# Substitutions in a minibinder against Sphingomonas CheW

Target, the chemotaxis protein CheW: MTALHLIVRIAGQQVALPAGPVDSVIRIDTISPVPCVPSHIAGLVALRSRVLTIVDCLDSLGLGRSLRTGVQCAVAVTIDGHRYGLLVDAVLDVVTIAEAPRPVDLALSPGWARAACGLVEHDGAALLLLDPAALVAGPAAA

Starting binder, a 65-residue minibinder: NKKSKKKKKELIKLIADYIKFMSKNDFSKSEKKEAFEAILKIMVENGYITESERKFLLDLFDELI

Folding the sequences together gives this model.
């Protein structure tokens, strides 16, 4: 019955992420770029002795590249045994949303449509529920 | 054919550049491989490489690292 969600801001928009894949919220300042990768892959970050692949969520949604200046907020997730950091504008809250997500009945740009897997209610507002795996996969996934 | 040979040369250059880049950091072999696998999975999903090319790059990584 309890389903934890992170409320984050991406592209100025409040959205929900399922908490299941989430390992932590981190702050990063230096991203080591990797050559010849899809543009939504910002690079790599060392966290202790672990490597995170950093995903530019703005880019993944098709909304342009984030500025990536100064200290960045990221949601650390594990998906299929791989570690990623999802760049977000901010992490706003951690909440329980017990109701099942309802279908998206909004016209969305292609990136949002690809990444959204439902709508959830929080504080009287409908928020898009985003699939972290879709954000990692990116806009040109075959 | 010539396009296939050109693609293979580009893939070898990719792994060489990846290894050079990763050498600037003090990661273990297993962390380098995990990160490389994650990147290759995304590249397959985005049509940058085929599954066959992914396997080729992983085999080459194991030989070089």
């Amino acid at each position: 019955m309890t389903a934890l969600h992170l409320i984050v801001r991406i592209a100025g928009q409040q959205v929900a992420l399922p908490a299941g894949p989430v390992d932590s919220v981190i702050r990063i300042d230096t991203i080591s770029p990797v050559p010849c990768v899809p543009s939504h892959i910002a690079g790599l970050v060392a966290l202790r002795s672990r490597v995170l692949t950093i995903v530019d969520c703005l880019d993944s949604l098709g909304l342009g590249r984030s500025l990536r200046t100064g200290v960045q907020c990221a949601v650390a997730v594990t998906i299929d045994g791989h570690r990623y950091g999802l760049l977000v504008d901010a992490v706003l809250d951690v909440v329980t949303i017990a109701e099942a997500p309802r279908p998206v009945d909004l016209a969305l740009s292609p990136g949002w449509a690809r990444a959204a897997c439902g709508l959830v209610e929080h504080d009287g507002a409908a928020l898009l529920l985003l699939d972290p795996a879709a954000l990692v996969a990116g806009p040109a996934a075959a | 054919n010539k396009k296939s040979k050109k693609k293979k040369k580009e893939l070898i250059k990719l792994i060489a550049d990846y290894i050079k880049f990763m050498s600037k950091n003090d990661f273990s072999k297993s962390e380098k491989k995990e990160a490389f696998e994650a990147i290759l999975k995304i590249m397959v999903e985005n049509g940058y490489i085929t599954e066959s090319e992914r396997k080729f790059l992983l085999d080459l990584f194991d030989e070089l690292i």

The site combined an exposed target loop (S32–P38), strand residues including L44, V51, H82 and Y84, and a helix bearing V136 and A137. The binder met it mainly through helices 1 and 2.

All structures and binding outcomes here were computed, with no experimental measurements behind them. Each variant was compared with the template, meaning the best design up to that point.

## 1. E34H/A35G

The predicted effect of E34H/A35G on binding was neutral. In helix 2, histidine kept a hydrogen bond to target H82 but lost glutamate's bond to the target R83 backbone. Glycine gave up alanine's packing on target V51. The template stayed.

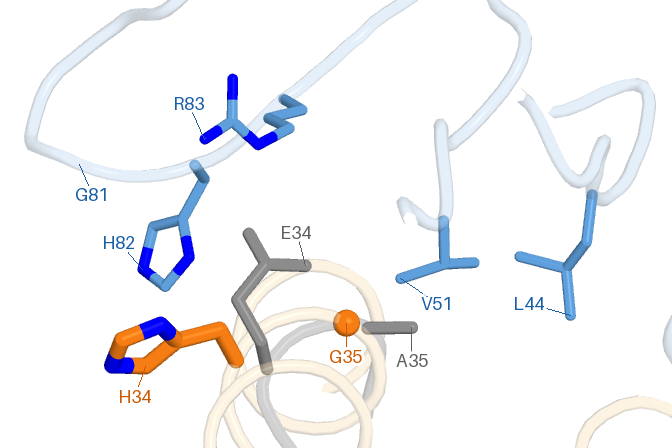
E34H/A35G near target V51, H82 and R83, with old side chains gray, new ones orange and target residues blue. Only one of the repeated predictions is pictured each time, with dashes for its possible hydrogen bonds; some don't hold up in repeat predictions, and the text doesn't count them.

## 2. F21W/E31M

F21W/E31M kept predicted affinity about at baseline. On helix 1, tryptophan traded phenylalanine's contact with target S32 for target V34, P35 and L44, and hydrogen-bonded to that chain's P33 backbone. Methionine packed along target A46 and S49–V51, but binder residues 31 and 34 lost hydrogen bonds, possibly offsetting the gains. Neither substitution was kept.

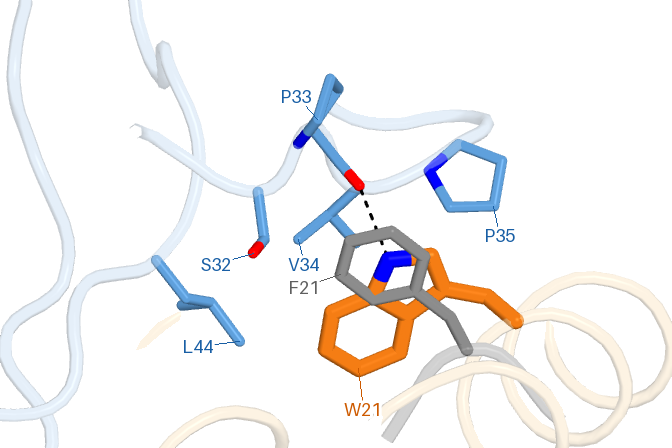
F21W beside target S32–P35 and L44.

## 3. M43Y/E45L

Modelled in complex, M43Y/E45L seemed a stronger binder and became the template. On helix 2, methionine had only grazed the target loop, whereas tyrosine packed on its P38 and hydrogen-bonded to its C36 backbone. Leucine exchanged a backbone bond to the target's tail for packing on target A137, a plausible home for a nonpolar side chain.

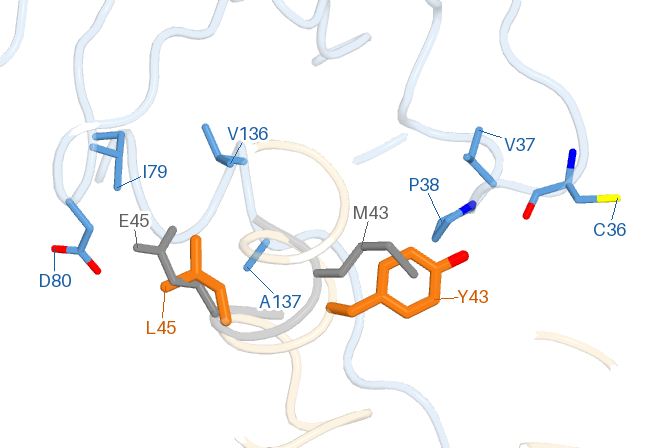
M43Y/E45L near target C36, P38 and A137, with the old binder laid onto the new pose.

## 4. E31D/N46S

For E31D/N46S, the predicted binding outlook was strongly negative. Both side chains got shorter: aspartate scarcely reached target V51, and serine no longer packed on target A137. Either loss could have mattered.

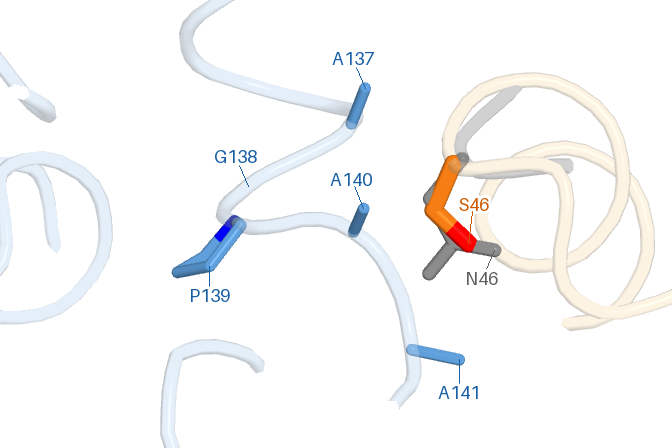
N46S beside target A137–A141.

## 5. E34I/Y48L/R54H

The predicted effect of E34I/Y48L/R54H was very unfavorable for binding. No reliable pose emerged, so the new contacts were unknown. In the template, binder E34 had formed a salt bridge with target R50, loop residue Y48 had rested on target A141, and helix 3's R54 had hydrogen-bonded to target H82.

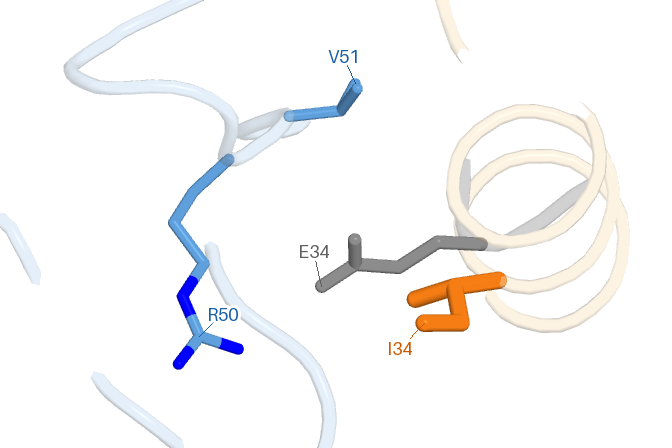
E34I beside target R50 and V51.

## 6. L14I/E34L/L45I

L14I/E34L/L45I sharply lowered predicted affinity, again leaving no trustworthy pose. The replaced leucines had packed on target C36 and A137. Like variant 5, this put an aliphatic residue at binder position 34, suggesting that polarity mattered there, although neither variant isolated it.

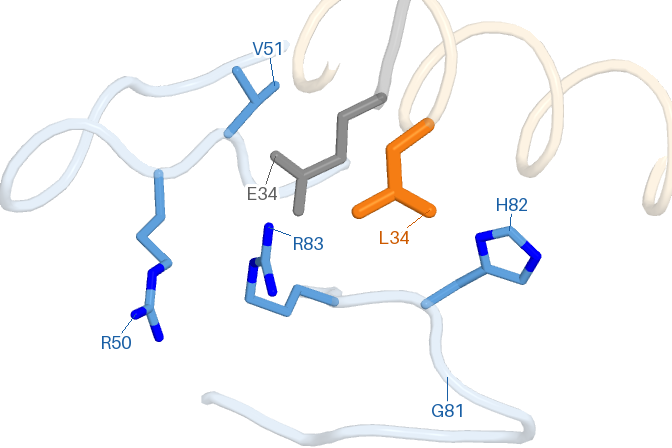
E34L near target R50, V51 and H82.

## 7. F21W/N46S

The modelled F21W/N46S variant appeared to bind more strongly and was carried forward. Tryptophan kept phenylalanine's packing on target V34, P35 and L44, and added a hydrogen bond to the target P33 backbone, which an indole NH can supply and a phenyl ring cannot. Serine retained the contact with target A137, so it was probably not solely responsible for variant 4's drop.

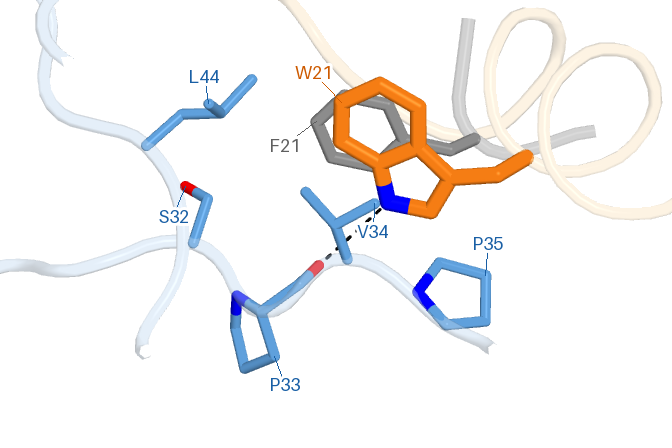
F21W against target P33, V34, P35 and L44.

## 8. L14A/E31Y/I42V

The computed binding outlook for L14A/E31Y/I42V was negative. Tyrosine gained packing on target A46 and V51, while position 14 stayed marginal and the smaller valine lost target V136. Binder W21 also lost its hydrogen bond and its contact with target L44, so the cost may have been spread across the interface.

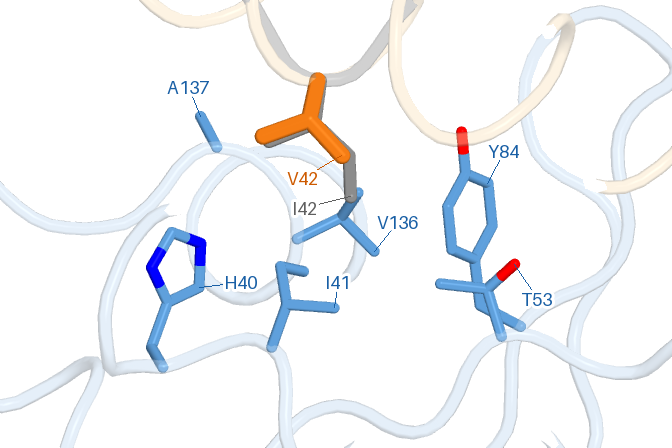
I42V among target I41, Y84, V136 and A137.

## 9. I15R/F27Y

I15R/F27Y was predicted to be very unfavorable for binding. In the loop between helices 1 and 2, F27 had covered target S32, L44, A46 and V51; tyrosine kept only the alanine. Position 15, on helix 1, made no lasting target contact with either side chain, so any effect there was probably indirect.

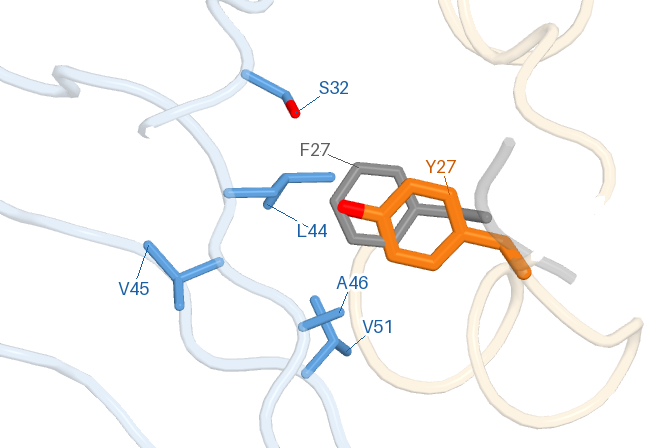
F27Y near target S32, L44, A46 and V51.

## 10. Y18F/E37N

Against the template, Y18F/E37N greatly lowered predicted affinity. Phenylalanine packed on target V34 just as tyrosine had. Asparagine settled against target H82, which glutamate had only brushed, while binder A38 and R54 lost their contacts with that histidine. These small shifts did not clearly explain so large a drop.

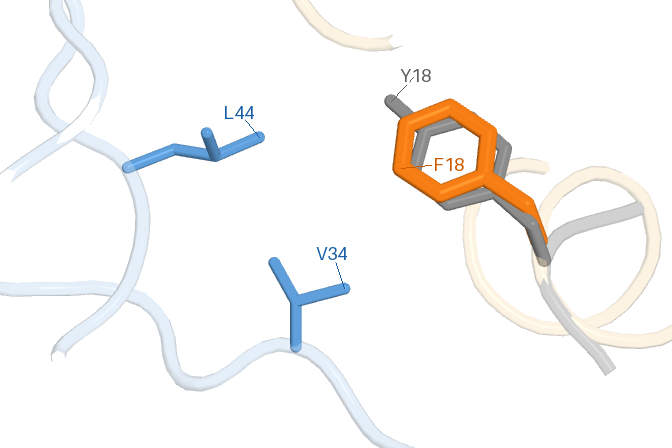
Y18F beside target V34 and L44.

## 11. E31F/A38Y/Y43I

In the model, E31F/A38Y/Y43I seemed a far weaker binder, with no dependable pose. Binder A38 had sat against target H82 and Y84, with a backbone hydrogen bond to the latter, so a tyrosine may not have fitted. Replacing Y43 also removed the ring that had packed on target P38.

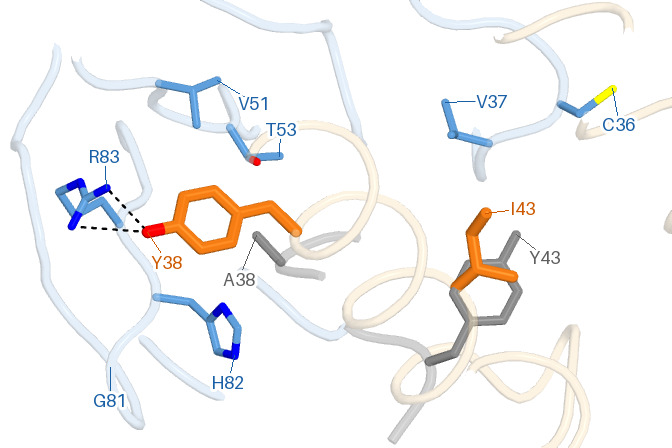
A38Y/Y43I with target C36, V37, V51 and H82.

## 12. A38S/Y48Q

The predicted binding outlook for A38S/Y48Q was roughly neutral, and the template stayed. The small serine preserved alanine's contacts and added a hydrogen bond to target H82. Glutamine lost tyrosine's packing on target A141.

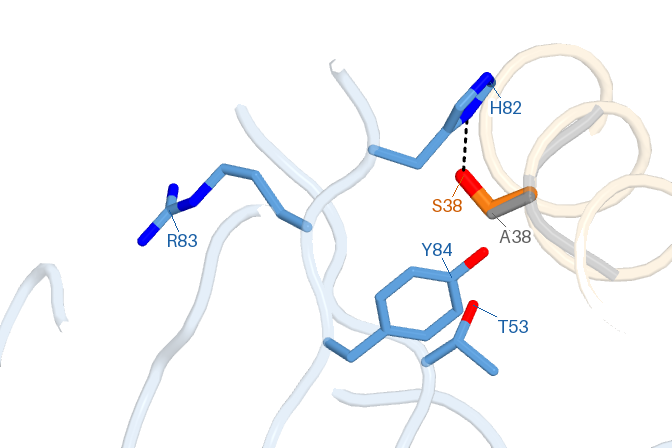
A38S beside target H82 and Y84.

## 13. I15R/A38S

The computed effect of I15R/A38S on binding was strongly unfavorable. Serine held target Y84 but this time lost target H82. Arginine again made no lasting contact. Given variants 9 and 12, I15R was the likelier culprit, perhaps by disturbing the binder's own packing.

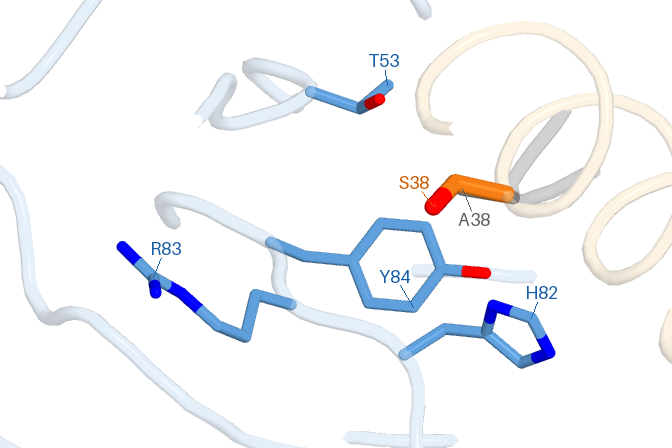
A38S near target T53, H82 and Y84.

## 14. L14E/A38S

L14E/A38S cut predicted affinity far below baseline. Glutamate packed on target C36, which leucine had only skimmed, and serine again lost target H82. A charge beside that largely nonpolar loop may have been costly, but the contacts did not establish it.

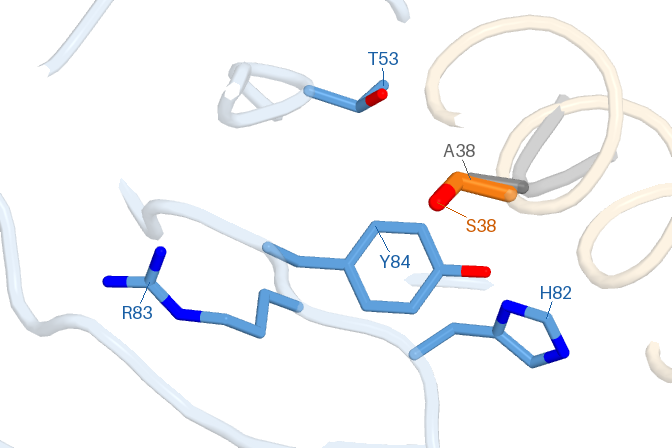
A38S alongside target H82, R83 and Y84.

## 15. E31M/K41Y/I42V

Modelled with the target, E31M/K41Y/I42V looked like a stronger binder and became the template. Methionine packed along target A46 and S49–V51, where glutamate had made only glancing contacts. Tyrosine kept lysine's packing on target D80 and H82 and added a hydrogen bond to the aspartate. Valine retained all of isoleucine's partners, unlike in variant 8. The first two substitutions were thus plausible sources of the gain.

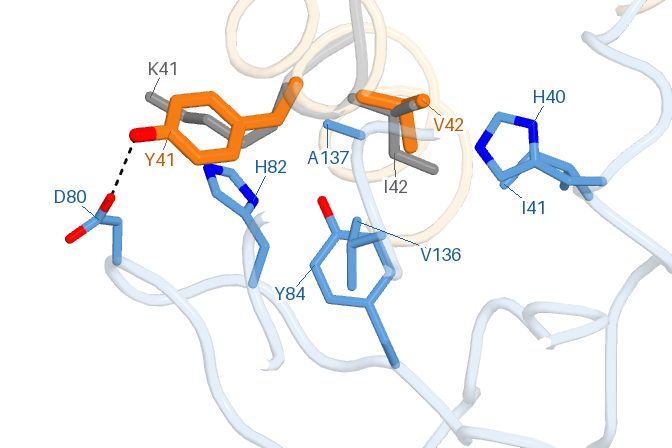
K41Y/I42V near target I41, D80, H82, Y84 and V136.

## 16. L14E/D17E/F27Y

For L14E/D17E/F27Y, the modelled binding outlook was negative. Both glutamates kept their predecessors' packing on target C36, but tyrosine retained only target L44 from phenylalanine's broad footprint. Binder W21 and R54 also lost hydrogen bonds, leaving no single clear cause.

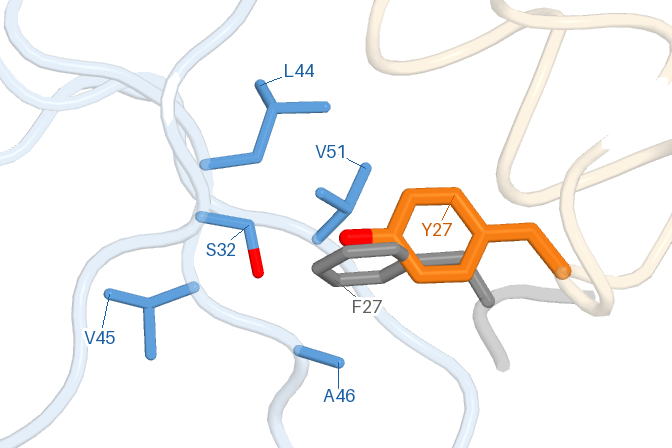
F27Y beside target S32, L44 and V51.

## 17. I15R/Y18Q/Y48Q

The predicted effect of I15R/Y18Q/Y48Q was unfavorable for binding. Q18 traded tyrosine's packing on target V34 for hydrogen bonds to the backbone of target P35 and C36. R15 only grazed target C36, and Q48 loosened the contact with target A141. Those changes may have outweighed the new bonds.

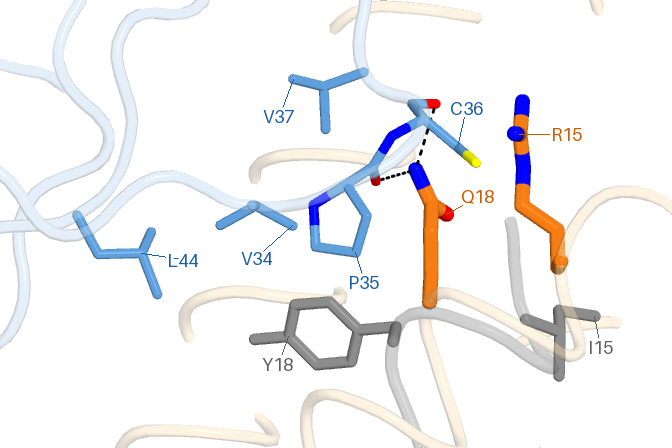
I15R/Y18Q near target V34–V37.

## 18. K8V/Y18Q/F27Y

With the template as baseline, K8V/Y18Q/F27Y raised predicted affinity and was kept. Glutamine retained target V34, added target C36 and V37, and hydrogen-bonded to the cysteine's backbone, a good use of an amide beside an exposed loop. Y27 again covered less than phenylalanine, but now hydrogen-bonded to target S32. Binder W21 lost its hydrogen bond, while M22 took over its contact with target L44. Position 8 had no lasting target contact before or after, and no substitution could be credited alone.

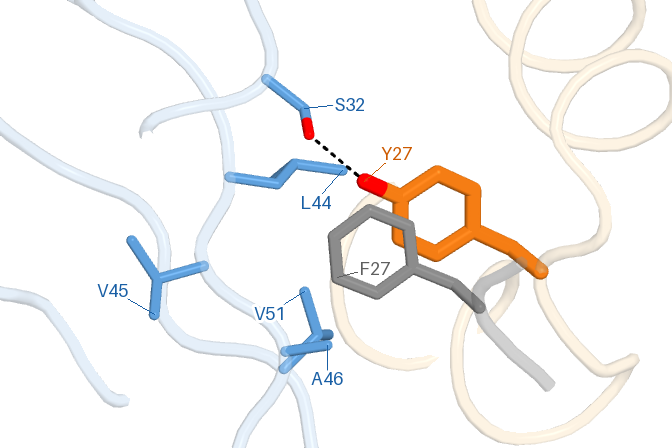
F27Y with target S32, L44 and A46.

## The resulting design

Variant 18 was the best overall, with a confidently modelled interface and far better predicted binding than the start. It carried K8V/Y18Q/F21W/F27Y/E31M/K41Y/I42V/M43Y/E45L/N46S.

Final sequence: NKKSKKKVKELIKLIADQIKWMSKNDYSKSMKKEAFEAILYVYVLSGYITESERKFLLDLFDELI

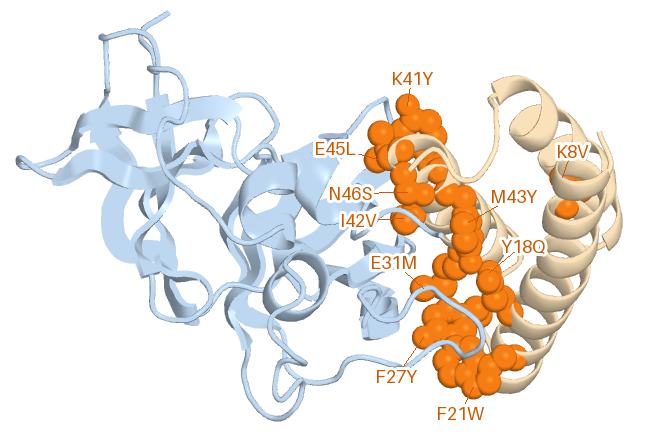
The final complex, with the target pale blue, the binder pale orange and side chains that differ from the start as orange spheres.

## What this target wants

Along the target's S32–P38 loop, the predictions favored packing combined with uncharged hydrogen-bonding groups: binder Q18, W21 and Y43. Binder Y27 appeared in an improved design only when it bonded to target S32.

On helix 2, they favored flexible M31 against target S49–V51, a polar residue at 34, a small one at 38 against target Y84, and Y41 reaching target D80. Aliphatic side chains at binder 42 and 45 suited the nonpolar patch around target V136 and A137.

Predicted binding fell in every variant containing I15R, L14E or an aliphatic residue at 34, and in the one with a bulky residue at 38. These all came with other substitutions, so they are choices to avoid provisionally.